# Fitting a nanobody to a helical site on creatinine amidohydrolase

The site on creatinine amidohydrolase from Actinomycetes poses a problem of mixed chemistry. Its helices present aromatic rings and prolines among charged side chains, many of them acidic. A binder must cover the nonpolar surface without stripping water from charges it cannot pair. Here the binder is a 118-residue nanobody, and each variant is built from the running best. All structures and binding effects below are model predictions, not experimental findings.

Target sequence: MTGRNFGQLTALETSRLTPESILCLPIGSFEQHGPHLPLHTDAVIAEQFSARIVERYGDDFDLWQLPTLPYGLSLEHSWSAGTISLTTNTLSTLLRAVVAAYTRSVPARNLLIVNGHGGNRGILEAVLYELRRDCGVNACVLHPSSLSTAKIQTSLPEIHAGMRETSVMLALSPADVHIDRIPESFTEADLRRESIRDYILDRGVTWPWTSRDAEISSLGIMGSDPRGATSEIGEAIIESALNYCPPVLERLLKQEEFRST

Starting nanobody: EVQLQESGGGLVQAGGSLRLSCAASGSTISNKFLGWYRQAPGKQREVVAVILRSGYTVYVDSVKGRFTISRDNAKNTVYLQMNSLKPEDTAVYYCNVFIRRGGAYTEWGKGTLVTVSS

Backbone model:
């Protein structure tokens, strides 16, 4: 029997979906991740974490993995060759169109967006209201790194391509990680914790920042030295997030009592 | 339909153990998705442990290695064995069952208070 990967179904097999089914939509981004991680890092994280949710919980919650959306909002990295960013208008239009098409094609009305990229947060969270209103779906956005409560010792806040994200990639896609491409001269010593807190971490003011800023980024890396990353750290982060999924899935399916508001 | 009643809470010193029970009536809990949640004063209810329909068990980080969820289908009861208790474990503990038949819903017990003194 075909598994719970929606793209692998034949057309007649889509009859397995019901109104109570949950569509899992992974979304990443296509952006620089320092010298050691691939451009599609966020898409790999979103796809592989979503696949782990479906593997563990698919039978209990009737989960179906959709094809990954590999492009997101990456303007904070647009200085770098290889970064491919959508605009907010294009991403919003794409999401609405894809979700509307699914609701015309299959009976499922529950949507779990699995977000692999911090730059997507604002637009994804805003678009939930339009998806609910215009497509009639119960939806939420899950951010795997934020759902995790794993305690990882780091020297800096982990924003992009640092030890934390590199560890997650070592667990999910080790062949994509190239630690040896980090120059021996790399150092995080010149990065300013106060600048990271002031420009990126919410202190009541939101600033447009760039990973080109030498106060917050070295070689496009914004966080602790990736050379400290291990697959064991990555698995701990992932497992912690997975363990917190059940109440999210339960709440998603029960949102019907709030649809009229 | 399914009615759930927790028992086994009480006062215990840090490092001690308690076993919570959740007796179900009105329907069997076999092959059901079951959980234990807790709510500390001033906080939101949070997941502690779940047992999937397959029997696979899931624990949040703060209790992994100390707590064990199990079920006894013959007694229609789910358990939470709590060892090495800490003051941070003080909460009202609720069991639940998640049901997908005829729309999704969760049935909750009334809760049992666990107080862990230092």
């Amino acid at each position: 029997m075909t598994g719970r990967n929606f793209g692998q179904l034949t057309a007649l097999e889509t009859s397995r979906l019901t109104p109570e089914s949950i569509l899992c939509l992974p979304i990443g981004s296509f952006e620089q991740h320092g010298p050691h991680l691939p451009l599609h890092t966020d898409a790999v994280i979103a796809e592989q974490f979503s696949a782990r949710i479906v593997e563990r919980y698919g039978d209990d919650f009737d989960l179906w993995q959709l094809p990954t959306l590999p492009y997101g909002l990456s303007l904070e990295h647009s200085w770098s060759a290889g970064t491919i960013s959508l605009t907010t208008n294009t991403l919003s239009t794409l999401l609405r169109a894809v979700v509307a098409a699914y609701t015309r094609s299959v009976p499922a009305r529950n949507l779990l967006i699995v977000n692999g990229h911090g730059g997507n947060r604002g637009i994804l969270e805003a678009v939930l209201y339009e998806l609910r209103r215009d497509c009639g779906v119960n939806a939420c956005v899950l951010h795997p790194s934020s759902l995790s409560t794993a305690k990882i010792q780091t020297s800096l806040p982990e924003i992009h391509a640092g030890m934390r994200e590199t560890s997650v990639m070592l667990a999910l896609s080790p062949a994509d990680v190239h630690i040896d491409r980090i120059p021996e001269s790399f150092t995080e010593a010149d990065l300013r914790r106060e600048s990271i807190r002031d420009y990126i971490l919410d202190r009541g003011v939101t600033w447009p920042w760039t990973s080109r800023d030498a106060e917050i980024s070295s070689l496009g890396i914004m966080g602790s030295d990736p050379r400290g990353a291990t697959s064991e750290i990555g698995e701990a982060i992932i497992e912690s997030a997975l363990n917190y999924c059940p109440p999210v899935l339960e709440r998603l399916l029960k949102q019907e009592e709030f649809r009229s508001t | 339909e399914v009615q759930l009643q927790e028992s086994g809470g009480g006062l215990v010193q840090a490092g001690g153990s308690l076993r919570l029970s959740c007796a179900a009536s009105g329907s069997t809990i076999s092959n059901k998705f079951l959980g234990w949640y807790r709510q500390a004063p001033g906080k939101q209810r949070e997941v502690v442990a779940v047992i999937l329909r397959s029997g696979y068990t899931v624990y949040v980080d703060s209790v992994k290695g100390r707590f064990t969820i199990s079920r006894d289908n013959a007694k229609n009861t789910v358990y939470l064995q709590m060892n090495s208790l800490k003051p941070e474990d003080t909460a009202v503990y609720y069991c639940n069952v998640f049901i997908r038949r005829g729309g999704a819903y969760t049935e909750w017990g009334k809760g049992t208070l666990v107080t862990v003194s230092s």

Numbering is sequential along each chain and follows no antibody scheme. Every edit is to the binder.

## 1. Phe33Trp and Ala104Ser

Phe33, in CDR1, rests against the target's Asp60, Phe61 and Pro246. Ala104, in CDR3, touches target Leu253.

By the score, the variant is far inferior to the start, and the model cannot place it reliably. The larger indole may crowd its neighbours, or the serine hydroxyl may sit poorly against leucine.

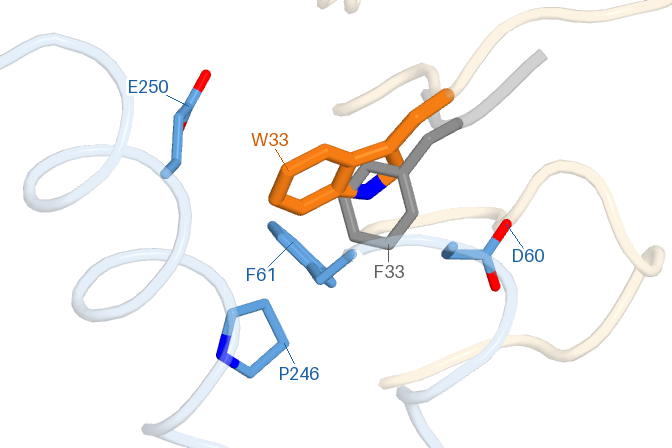
Phe33Trp beside target Asp60, Phe61, Pro246 and Glu250, with the old side chain gray, the new one orange and the target's residues blue. These views use one predicted model apiece and draw its polar contacts as dashes; some don't hold up in repeat predictions, and the text doesn't count them.

## 2. Tyr56Trp, Tyr59Leu and Thr106Ala

In CDR2, Tyr56 lies against target Arg56, and the backbone of Tyr59 hydrogen-bonds to target Asn243. Thr106, in CDR3, hydrogen-bonds to target Lys254.

This combination is far inferior, with no trustworthy complex to inspect. Alanine cannot make the threonine's side-chain bond, but either aromatic replacement could also be responsible.

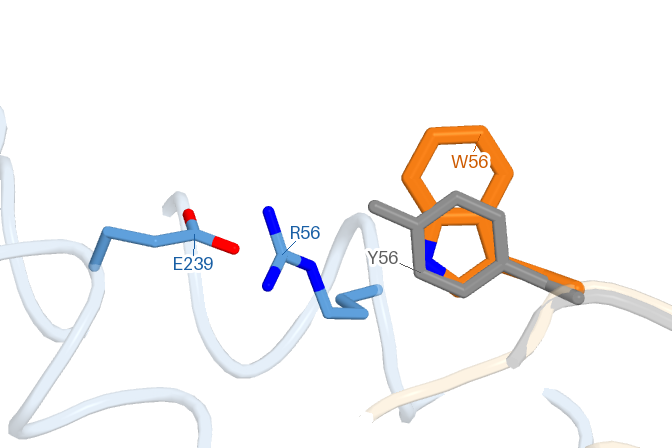
Tyr56Trp with target Arg56 and Glu239.

## 3. Phe98His, Arg100Tyr and Thr106Asp

All three sit in CDR3. Phe98 contacts the target's Phe61, Glu250 and Leu253. Arg100 touches target Phe61 and hydrogen-bonds to the backbone of target Asp60, while Thr106 bonds to target Lys254.

The result is far inferior by the score, and its placement is uncertain. Histidine brings polarity to a largely nonpolar contact, and the other edits make the loop more negative beside an acidic surface. Either effect could hurt.

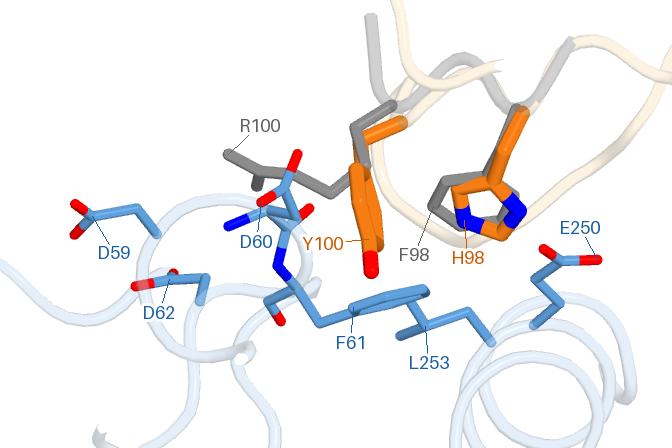
Arg100Tyr and Phe98His laid onto the earlier design's pose, near target Asp60, Phe61, Asp62, Glu250 and Leu253.

## 4. Tyr56Ala and Phe98Ala

These edits remove two rings: Tyr56 from target Arg56, and Phe98 from the target's Phe61, Glu250 and Leu253.

The variant is far inferior and finds no dependable binding position. Methyl groups probably leave too much space unfilled at one or both sites.

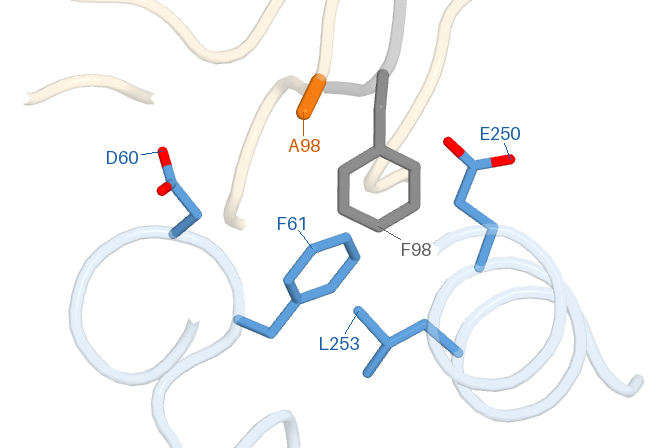
Phe98Ala with target Asp60, Phe61, Glu250 and Leu253.

## 5. Arg53Asn, Val58Ser and Phe98Ile

Arg53, in CDR2, forms a salt bridge with target Asp60 and hydrogen bonds with both that residue and the backbone of target Asp59. Val58, also in CDR2, meets target Tyr57 and Asn243. Phe98 lies against target Phe61 and its neighbours.

Again the score marks the variant as far inferior, and the model settles on no clear arrangement. Asparagine lacks arginine's charge and reach, serine offers little nonpolar surface, and isoleucine branches close to the backbone. Their costs cannot be separated.

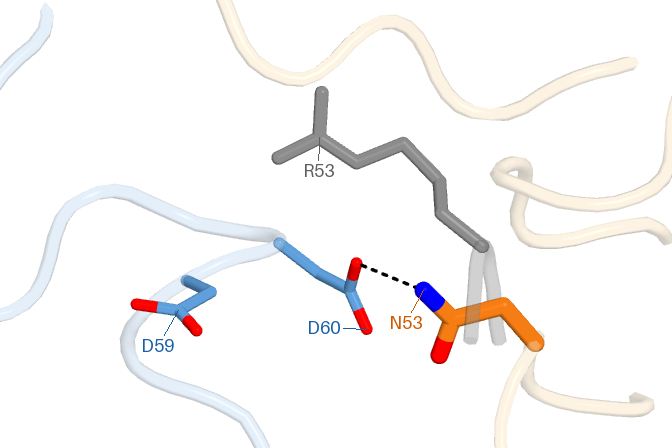
Arg53Asn with target Asp59 and Asp60.

## 6. Tyr56Pro and Phe98Pro

Proline replaces the ring on target Arg56 and the ring on the target's Phe61, Glu250 and Leu253.

The pair is far inferior, leaving the complex unresolved. Proline restricts the backbone and removes its amide hydrogen, so local distortion may add to the lost packing.

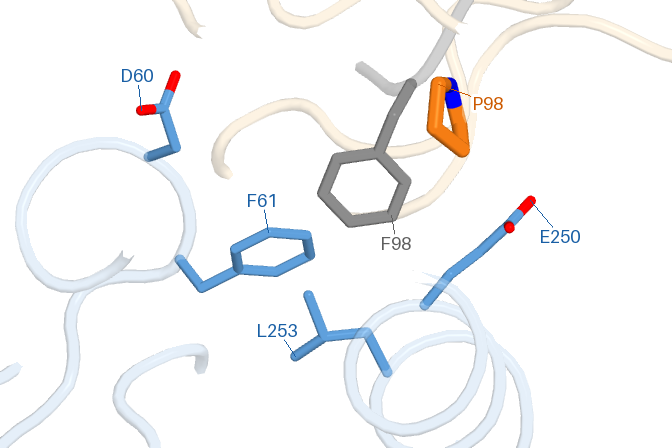
Phe98Pro with target Asp60, Phe61, Glu250 and Leu253.

## 7. Phe33Met and Asn96Met

Phe33 contacts the target's Asp60, Phe61 and Pro246. Asn96, in CDR3, only grazes target Glu250.

This variant is superior by the score and becomes the running best. Met33 touches only target Phe61, Met96 settles against target Glu250, and the unedited Arg100 gains a salt bridge to target Asp62. Flexible methionines may let the surfaces fit more comfortably, though neither edit can be credited alone.

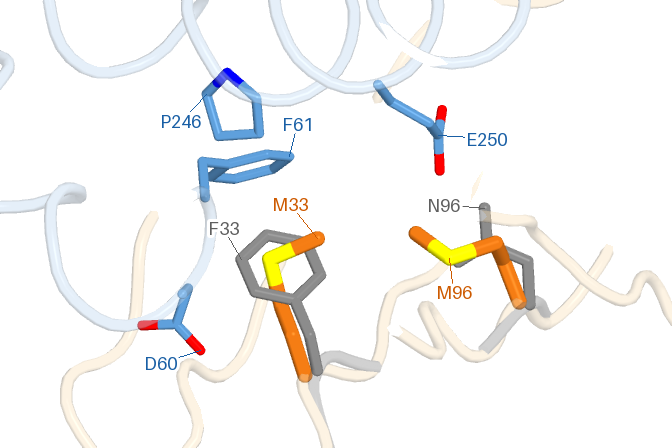
Phe33Met and Asn96Met with target Asp60, Phe61, Pro246 and Glu250.

## 8. Val58Thr and Met96Asn

Val58 lies against target Tyr57 and Asn243, and Met96 against target Glu250.

The variant is inferior, so both edits are dropped. Thr58 keeps valine's partners, but Asn96 hardly reaches target Glu250, and the bridge from binder Arg100 to target Asp62 disappears. The looser CDR3 contacts may matter, as may a hydroxyl beside the target's tyrosine ring.

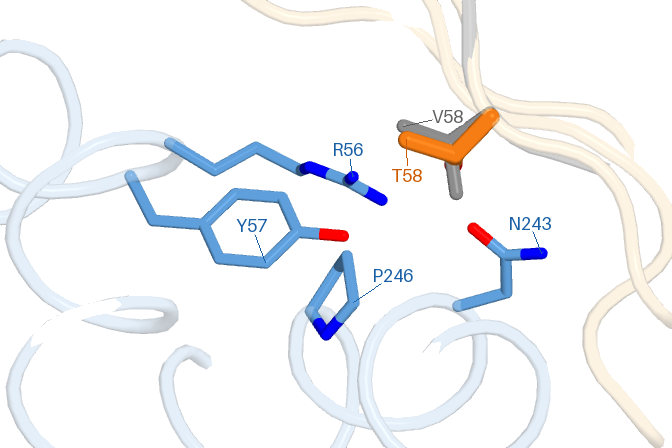
Val58Thr with target Arg56, Tyr57, Asn243 and Pro246.

## 9. Tyr56Arg and Thr106Ser

In the running best, Tyr56 both touches and hydrogen-bonds to target Arg56. Thr106 rests on target Glu250 and Lys254.

The score is essentially unchanged, and the running best stays. The binder's new arginine forms a salt bridge with target Glu55 but lies close to the like charge of target Arg56, so attraction and repulsion may cancel. Ser106 only brushes target Glu250. Binder Arg100 loses its bridge to target Asp62, which suggests that bridge is not essential.

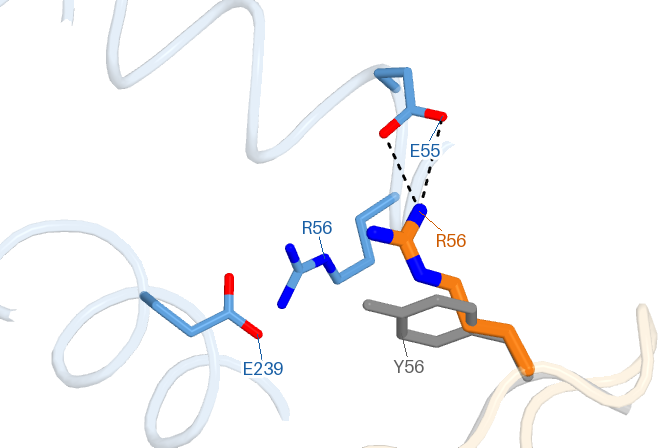
Tyr56Arg with target Glu55, Arg56 and Glu239.

## 10. Met96Asn and Phe98Leu

Met96 contacts target Glu250, while Phe98 now contacts target Phe61 and Leu253.

Together the edits are superior by the score, and both enter the running best. Asn96 hydrogen-bonds to target Glu250, Leu98 keeps contact with target Phe61, and binder Ala104 gains contact with target Glu20. The same Met96Asn edit made no such bond in variant 8. The smaller leucine may let CDR3 settle so that the amide can reach the carboxylate.

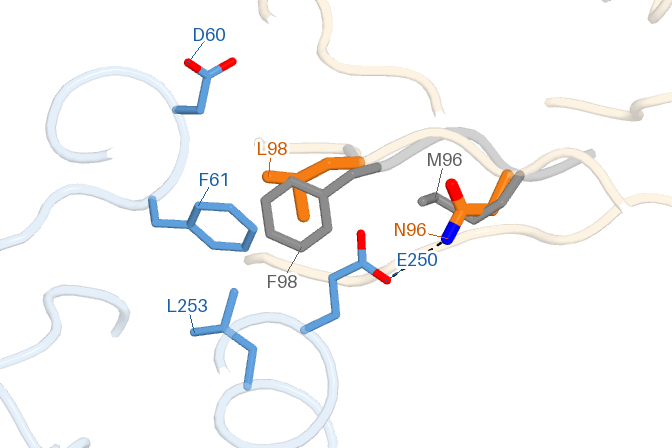
Phe98Leu and Met96Asn with target Asp60, Phe61, Glu250 and Leu253.

## 11. Tyr56Ile and Val58Ala

Tyr56 touches and hydrogen-bonds to target Arg56, and Val58 covers target Tyr57 and Asn243.

The variant proves far inferior, without a credible docked structure. Isoleucine offers the arginine no polar partner, and alanine covers less of the target's tyrosine. Either could loosen CDR2.

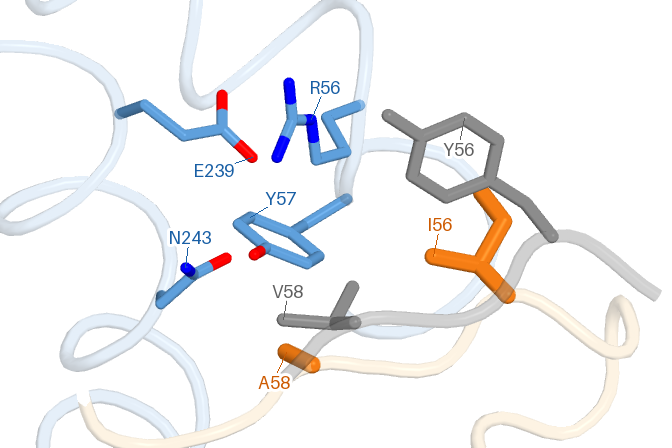
Val58Ala and Tyr56Ile with target Arg56, Tyr57, Glu239 and Asn243.

## 12. Val50Ile, Asn96His and Leu98Ala

Val50, in CDR2, sits on target Pro246. Asn96 bonds to target Glu250, and Leu98 touches target Phe61.

By the score this set is far inferior, and its position on the target is doubtful. Alanine at binder position 98 again accompanies a large loss, perhaps by leaving a gap. The two larger side chains could also cause crowding.

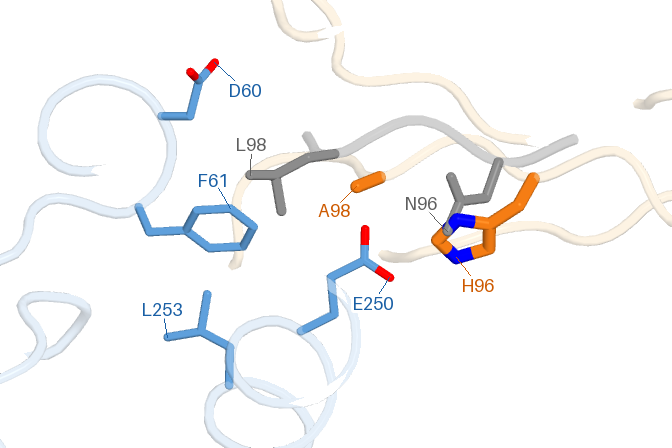
Leu98Ala and Asn96His with target Asp60, Phe61, Glu250 and Leu253.

## 13. Tyr56Glu and Val58Thr

Tyr56 is hydrogen-bonded to target Arg56 and lies against it. Val58 meets target Tyr57 and Asn243.

The variant is about level with the running best and is not kept. Glu56 forms a salt bridge with target Arg56, while Thr58 retains target Tyr57 but loses target Asn243. A gain from charge pairing may offset poorer packing, or both edits may be nearly neutral.

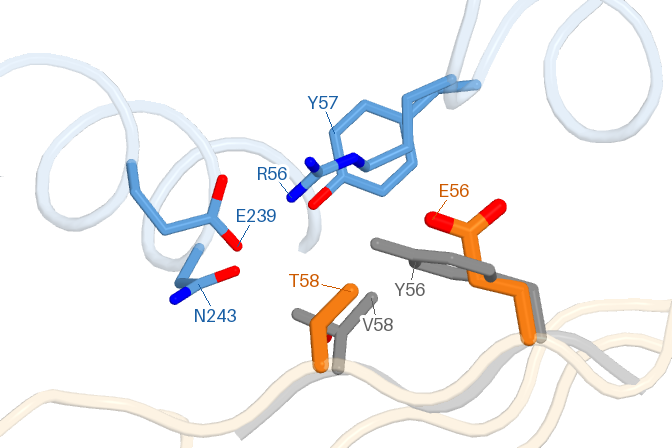
Val58Thr and Tyr56Glu with target Arg56, Tyr57, Glu239 and Asn243.

## 14. Tyr56Met and Thr106Ser

Tyr56 pairs with target Arg56. Thr106 touches target Glu250 and hydrogen-bonds to target Lys254.

The outcome is far inferior, with no reliable binding geometry. Ser106 was tolerated in variant 9, so suspicion falls on methionine, a poor hydrogen-bond partner for arginine. The background has changed since then, however, which weakens the comparison.

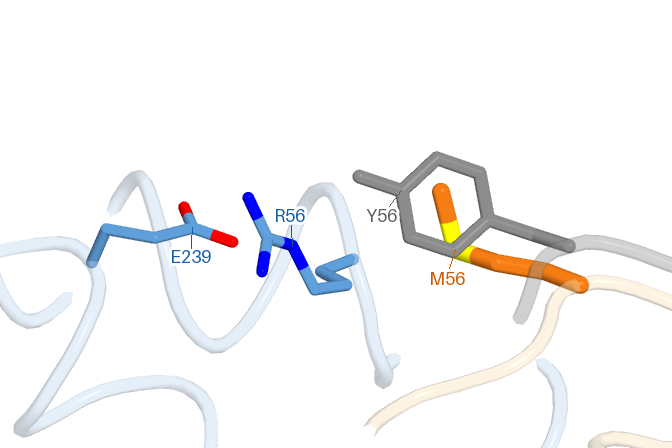
Tyr56Met with target Arg56 and Glu239.

## 15. Leu52Phe and Arg100Trp

Leu52, in CDR2, nestles among the target's Arg56, Tyr57 and Asp60. Arg100 forms a salt bridge with target Asp62.

These edits are far inferior by the score, and the model cannot dock the variant with confidence. Since that bridge was lost harmlessly in variant 9, crowding by one or both rings seems the likelier cause.

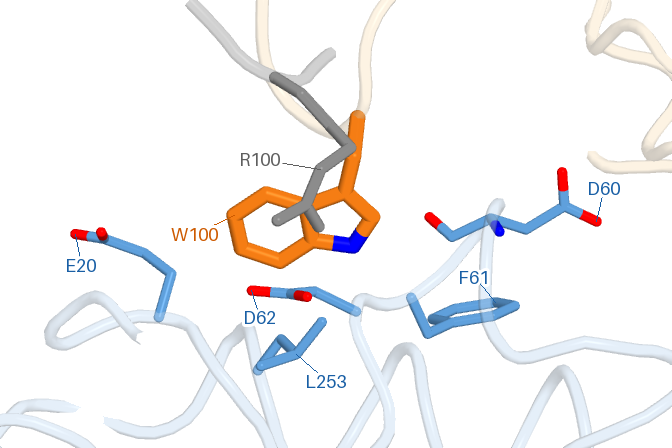
Arg100Trp with target Glu20, Asp60, Phe61, Asp62 and Leu253.

## 16. Tyr56Glu, Arg101Thr and Thr106Val

Tyr56 touches and hydrogen-bonds to target Arg56. Arg101, in CDR3, has no lasting target contact. Thr106 rests on target Glu250 and bonds to target Lys254.

The variant is superior by the score, and all three edits are kept. Glu56 forms a salt bridge with target Arg56. Val106 packs against target Glu250 and Lys254, probably using the nonpolar stretches of their side chains. Thr101 makes no stable contact, so contacts explain no effect it may have. Glu56 brought no net gain in variant 13, and no edit here can take sole credit.

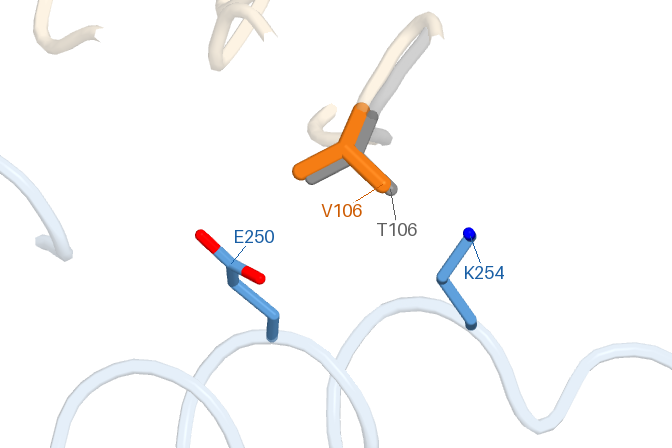
Thr106Val with target Glu250 and Lys254.

## What this target wants from a binder

Variant 16 is the overall best. It is far superior to the start by the score, and its interface is predicted with confidence. It carries Phe33Met, Tyr56Glu, Phe98Leu, Arg101Thr and Thr106Val, with position 96 back at asparagine.

Final nanobody: EVQLQESGGGLVQAGGSLRLSCAASGSTISNKMLGWYRQAPGKQREVVAVILRSGETVYVDSVKGRFTISRDNAKNTVYLQMNSLKPEDTAVYYCNVLIRTGGAYVEWGKGTLVTVSS

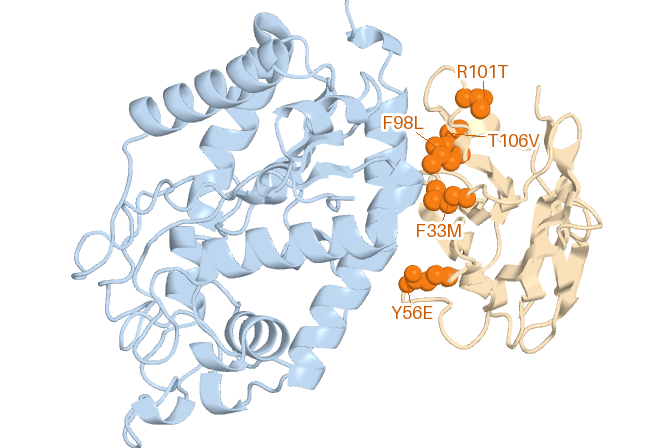
The final complex, with the target pale blue, the binder pale orange and side chains that differ from the start as orange spheres.

The predictions favor medium-sized nonpolar side chains over the target's rings. Binder Met33 and Leu98 cover target Phe61, Leu52 and Val58 cover target Tyr57, and Val50 covers target Pro246. The binder's framework, untested by these edits, adds Tyr37, Val47 and Val60 over the target's Tyr244 and Pro247, and Asp61 hydrogen-bonded to the target's Thr149, Ala150 and Ser240.

Around this core, the predictions favor polar partners for the target's charges. Binder Glu56 pairs with target Arg56, Arg53 bonds to target Asp59 and Asp60, and Asn96 and Tyr37 bond to target Glu250. Compact nonpolar residues suit the edge, with binder Ala104 on target Glu20 and Leu253, and Val106 on target Glu250 and Lys254.

The predictions disfavor larger rings at binder positions 33, 52 and 100, nonpolar replacements at 56, and alanine or serine at 58. At 98, leucine and phenylalanine are tolerated, whereas every variant with alanine, proline, histidine or isoleucine is far inferior. Each of these warnings comes from combined edits, so it describes a predicted trend and does not establish the cost of any one residue.